Engineer: What surface of the target does this binder cover?

Analyst: A face made mostly of beta strands on a TriTu family immunity protein from Paenibacillus. Leucines, isoleucines and valines lie there among several glutamates and a lysine. The 64-residue minibinder rests its second and third helices across them. All structures and changes in binding here come from prediction, not measurement.

Engineer: The target sequence is: MLHQLFLQWAEHTQEHLQANGIATIEFIHSQESETNATADPSTGVLHESRLCLGKIVVWASQQMEFEVIHIESEELILWKYIDRIEKSADFGELLTDYWQALRSGVRP

The starting binder, our first incumbent, is: QQQQQQQQQLSAPERELRRAQEELAYAFQEITRARDPKERRRNRRRLVRAYRPFRRARERVEAQ

Backbone model:
């Protein structure tokens, strides 16, 4: 549910991000475990700026994680884990620091 | 050729890009699965290493 809303949002936002120097280069869809331990499907997206890679993952369980990695140094610039986001959440607002880190290559 | 219909063959640069994108997707998936901080750090390095060949292959395709 939430992971599918995130996918739609990420696809819809793609052109705007591109105009601002952030390319969307990969989507990953994780399925539930075949062991049936606990199914928690997710959507991930990989972003690229001139300086950084960014990744975001959103789970059906309403968790979100995002990371920004500096390409040249391979260093972690930003990492955040939110253990419950609302289904009505504004993904753009939640990711304010993520966009800043992607564009600048420095910690917000 | 100038047909924009379905490609029947990929060029050598396009095949390289496809392979590099598959490696990138695999690396991305591995970092998503990791829970341990040390493993996540190693997987971040692997992700960047997969990204660089992907970027180069994409540039070659765009230069065709």

In helix 2, binder F28 lies against target E26, I28, G44, V45, L46 and K55. In helix 3, L47 touches target L46 and L53. Would F28→L with L47→G tighten or loosen the grip?

Analyst: Loosen it greatly, the predictions say. L28 reaches only target L46, G47 hardly meets L53, and binder T32 loses target V57. The smaller residues probably leave hydrophobic surface uncovered, and glycine may destabilize the helix, but their shares can't be separated.

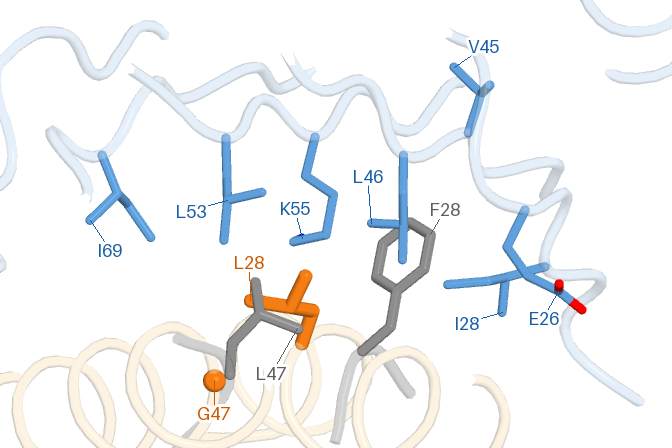
F28→L and L47→G near target I28, L46, L53 and K55, with old side chains gray, new ones orange and target residues blue. These views use one predicted model apiece and draw its polar contacts as dashes; a bond that most other predictions lack is treated as absent in the text.

Engineer: Binder R44, in helix 3, forms a salt bridge with target E67 and touches I69 and L76. How does R44→K alter the interaction?

Analyst: The predicted interaction is much diminished. Lysine keeps the bridge and both neighbors, so the contacts don't explain the loss. Arginine's broad, flat tip may fit here in a way that charge alone can't replace.

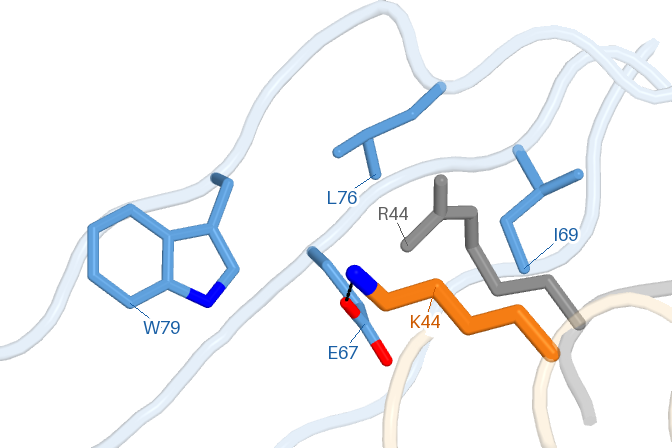
R44→K beside target E67, I69, L76 and W79.

Engineer: Binder Y26, in helix 2, has no lasting target contact. Does Y26→R leave the target bound more firmly than the incumbent does?

Analyst: Yes, more firmly in the prediction, and this variant becomes the incumbent. R26 makes no lasting contact either, while binder F28 trades target E26 for V57. Added positive charge might suit this acidic surface from a distance, though no direct contact accounts for the gain.

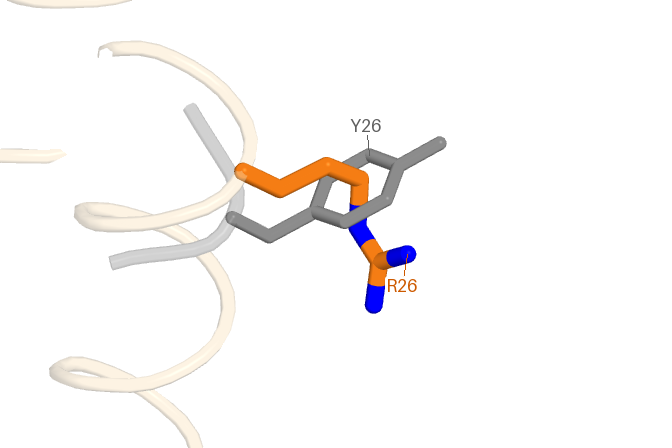
Y26→R, with no target residue near enough to draw.

Engineer: Binder I31, in helix 2, leans on target K55, while R41, in helix 3, has no regular partner on the target. What do I31→L and R41→D together do to the strength of the complex?

Analyst: They are predicted to strengthen it, so both join R26 in the incumbent. L31 still meets target K55, and D41 has no partner, leaving the cause unclear. Leucine may suit the helix better, or aspartate may ease repulsion among the binder's many arginines. Neither can be credited alone.

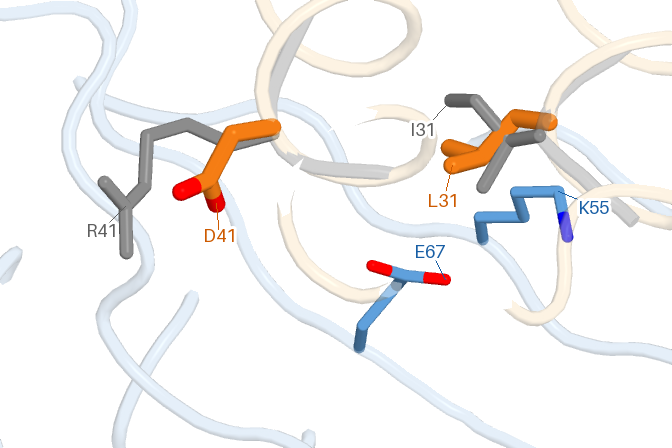
I31→L and R41→D with target K55 and E67.

Engineer: In helix 3, binder R40 bridges to target E65 and E67, close to the like-charged K55. Binder Y51 touches target I25, L53 and I71 and hydrogen-bonds to E48. Would you expect R40→H with Y51→E to loosen the hold?

Analyst: Yes, the modelled hold loosens. H40 offers a hydrogen bond to target E67 in place of the salt bridges. E51 loses target I25 and I71 and puts negative charge beside E48. Helix 2 gains contact with target I25 and E26 but loses V57 and a hydrogen bond to K55. Poorer charge pairing and the missing tyrosine ring could both contribute.

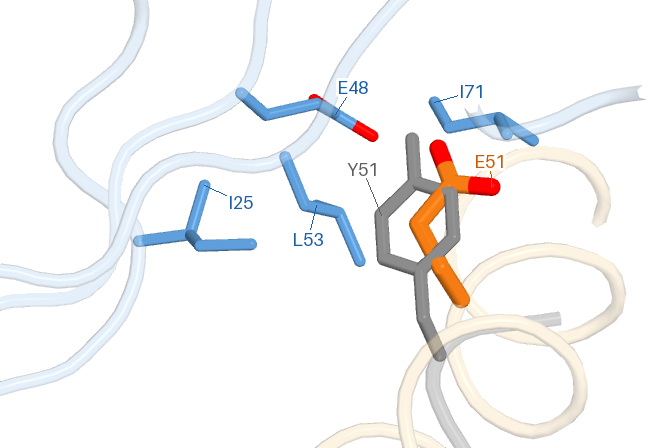
Y51→E among target I25, E48, L53 and I71.

Engineer: In the incumbent, R44 still meets target E67, I69 and L76, while L47 only grazes target L46, L53, K55 and I69. Would R44→K with L47→F tighten or loosen the grip?

Analyst: Loosen it sharply, as computed. F47 settles against target L46, L53 and I69, but K44 loses its bridge to target E67 and its contact with L76, bonding to the backbone of E74. Since R44→K is already very costly alone, this says little about phenylalanine.

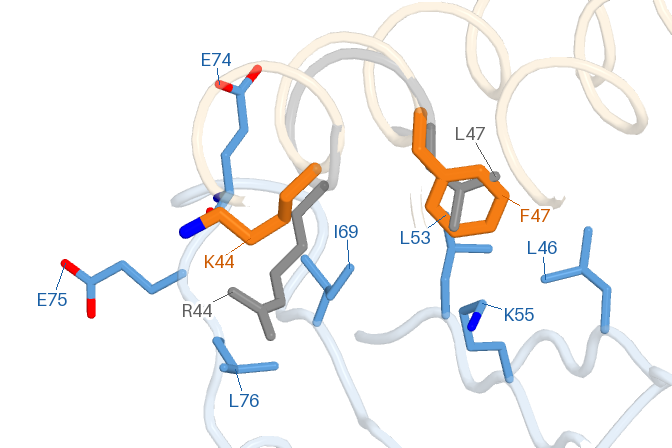
R44→K and L47→F near target L46, L53, I69, E74 and L76.

Engineer: Binder A25, in helix 2, brushes target E26 and I28. State how A25→K alters the interaction.

Analyst: It leaves the predicted interaction essentially unaltered, and the incumbent stays. Lysine rests on target I28 but forms no salt bridge with E26, so the extra length apparently buys little.

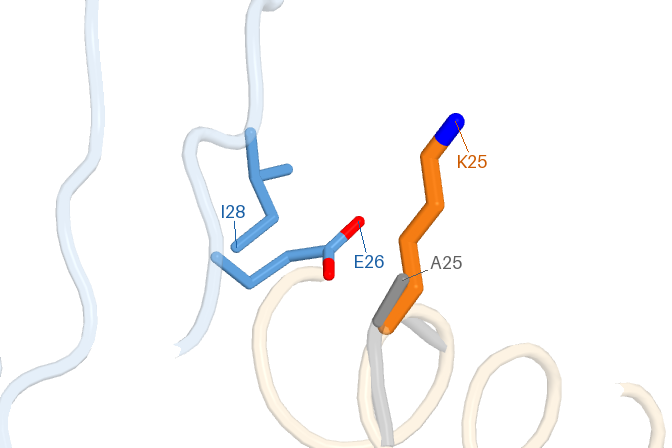
A25→K beside target E26 and I28.

Engineer: Binder L47 lies lightly against target L46, L53, K55 and I69. Does L47→Q leave the target more firmly bound?

Analyst: No, far less firmly, by prediction. Q47 skims target L53, K55, E67 and I69. Binder Q21 and A25 gain contacts with target E26, but T32 loses target W59 and its bond to K55, and R45 loses target E74. A polar amide probably pays to shed water in this largely hydrophobic spot without gaining a good hydrogen bond. Even a light contact can mark a demanding position.

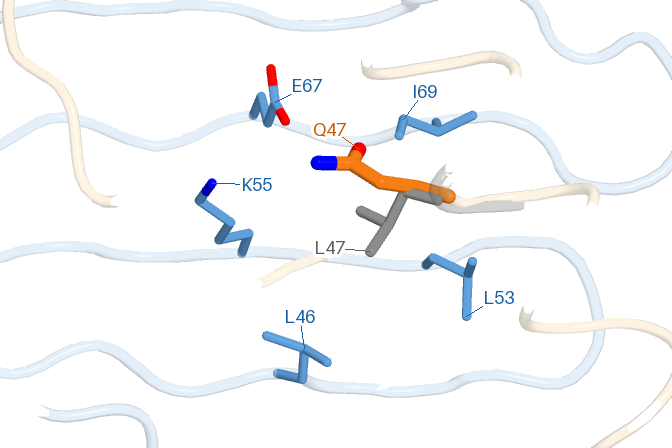
L47→Q among target L46, L53, K55, E67 and I69.

Engineer: Take those two lightly touching binder residues together, A25 by target E26 and I28, and L47 by target L46 and L53. What do A25→H and L47→K do to the strength of the complex?

Analyst: They weaken the modelled complex greatly, and the binder shifts. H25 hydrogen-bonds to target E26, and K47 bridges to target E67 but sits near the positive K55. Binder R33 gains target D40, W59 and Q63, while F28 loses target V57, and L31 and T32 lose contacts with target K55. Charge at position 47 is a plausible culprit given the glutamine result, though it isn't isolated here.

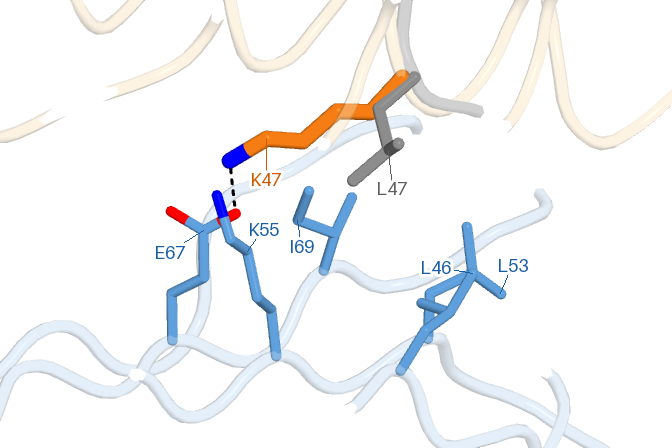
L47→K among target L46, L53, K55, E67 and I69.

Engineer: Binder E16, in helix 2, makes no consistent target contact. Would you expect E16→A to loosen the hold?

Analyst: No, the expected hold is about the same. Alanine also stays clear of the target, and it isn't carried forward. Making the binder more positive evidently doesn't help everywhere.

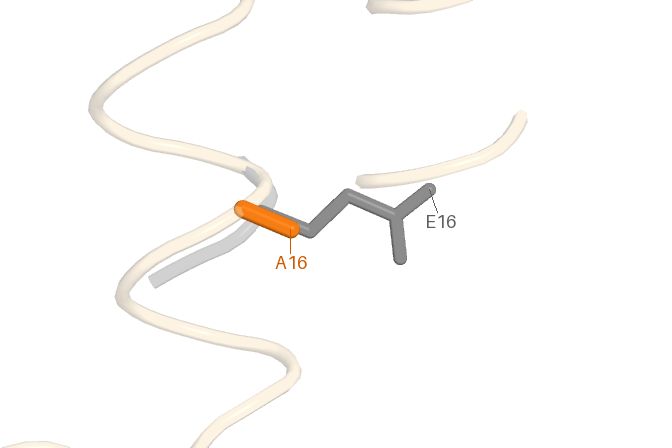
E16→A, with no target residue within drawing range.

Engineer: Back at binder A25, with its faint touch on target E26 and I28, would A25→N tighten or loosen the grip?

Analyst: Likely neither, according to the prediction. Asparagine lies against target I28, while binder R45 loses target E74. As with lysine, more contact with I28 seems to add little, and alanine stays.

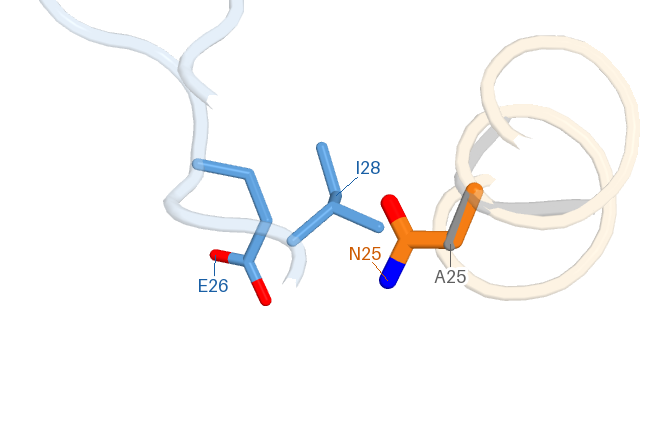
A25→N beside target E26 and I28.

Engineer: Binder Q2, in helix 1, doesn't engage the target. How does the Q2→E substitution alter the interaction?

Analyst: The computed interaction is practically unaltered, so the incumbent stands. Glutamate finds no partner either, and is probably too remote for its charge to matter.

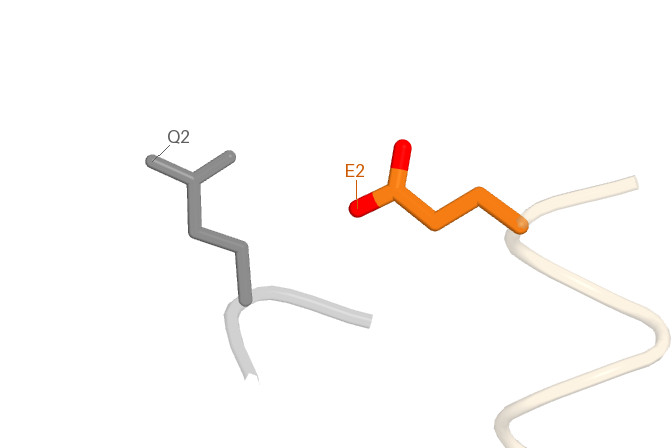
Q2→E, with the old binder laid onto the new pose and no target residue close enough to show.

Engineer: Binder R18, in helix 2, also lacks a stable target contact. Does R18→V leave the target bound more firmly?

Analyst: No, about as firmly in the model, and arginine stays. Valine makes no stable contact, suggesting that the interface depends little on this side chain.

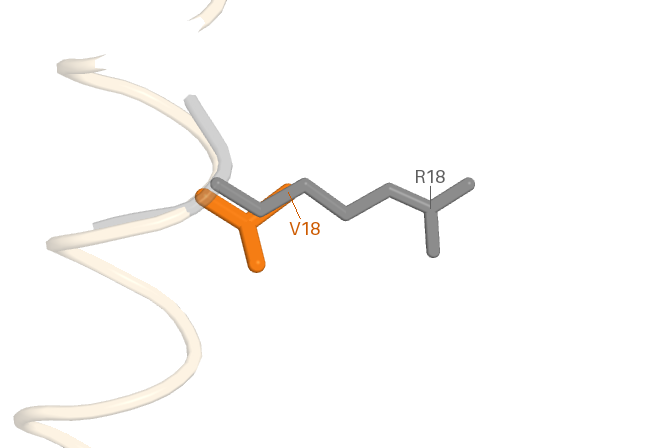
R18→V, with no target residue near enough to appear.

Engineer: Binder L24, in helix 2, sits against target L46. What does L24→F do to the strength of the complex?

Analyst: It is predicted to weaken it severely. Phenylalanine keeps target L46 and adds I25, so lost contacts aren't the explanation. The rigid ring may be too bulky for a space that leucine fills comfortably.

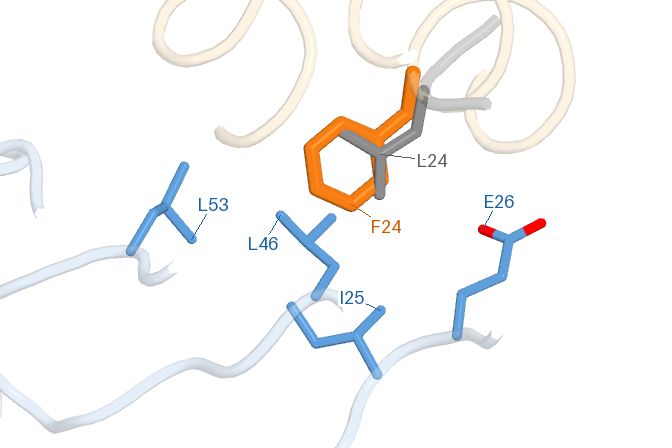
L24→F near target I25, E26, L46 and L53.

Engineer: Binder E22, in helix 2, has no persistent target contact. Would you expect E22→F to loosen the hold?

Analyst: No, the predicted hold hardly changes, and the substitution isn't kept. The ring finds no steady partner on the target, so it presumably buries nothing useful.

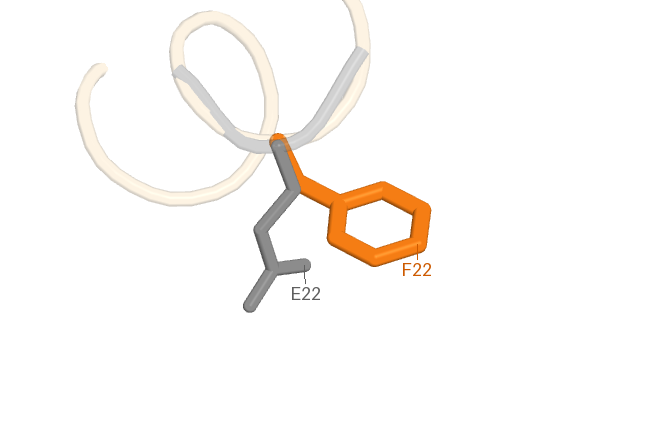
E22→F, with no target residue close enough to draw.

Engineer: Binder Q7, in a loop, doesn't engage the target, while Q21, in helix 2, touches target E26. Would Q7→M with Q21→R tighten or loosen the grip?

Analyst: Likely neither, as modelled, so the incumbent remains. M7 stays unengaged. R21 adds a salt bridge to target E26 and a hydrogen bond to the backbone of I25. The cost of displacing water and fixing a flexible side chain may cancel those gains.

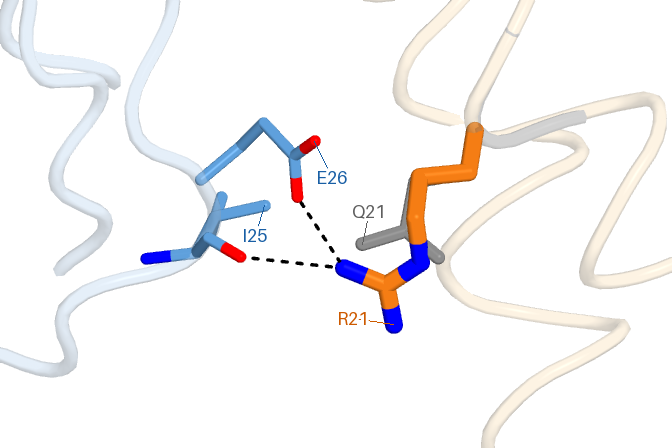
Q21→R beside target I25 and E26.

Engineer: Which design comes out best overall?

Analyst: The variant carrying Y26→R, I31→L and R41→D, which is predicted to bind far better than the start. Its sequence is: QQQQQQQQQLSAPERELRRAQEELARAFQELTRARDPKERDRNRRRLVRAYRPFRRARERVEAQ

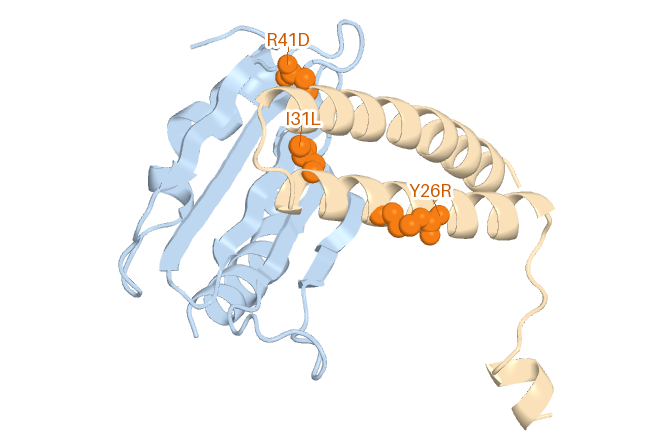
The whole final complex, with the target pale blue, the binder pale orange and side chains that differ from the start as orange spheres.

Engineer: What does this target want from a binder?

Analyst: The predictions favor a fitted hydrophobic center with arginines around it. In the confidently modelled final interface, binder F28 spans target I28, G44 to L46, K55 and V57. Binder Y51 covers target I25, L53 and I71 while bonding to E48, and L31 and T32 meet target K55. Binder R40 and R44 pair with target E67, R40 also with E65, R49 and R52 with target E74, and R58 with target E48.

Single substitutions give the clearest preferences: leucine over phenylalanine at binder position 24, arginine over lysine at 44, and leucine over glutamine at 47. Support for F28, R40 and Y51 rests on contacts and paired substitutions. The predictions also favor keeping R26, and L31 together with D41, although of these only L31 steadily touches the target.

They argue against extra bulk at 24 and polar side chains at 47, and less certainly against shrinking the central residues or placing an acid beside target E48. Added contacts from binder positions 21 and 25 bring no clear predicted gain.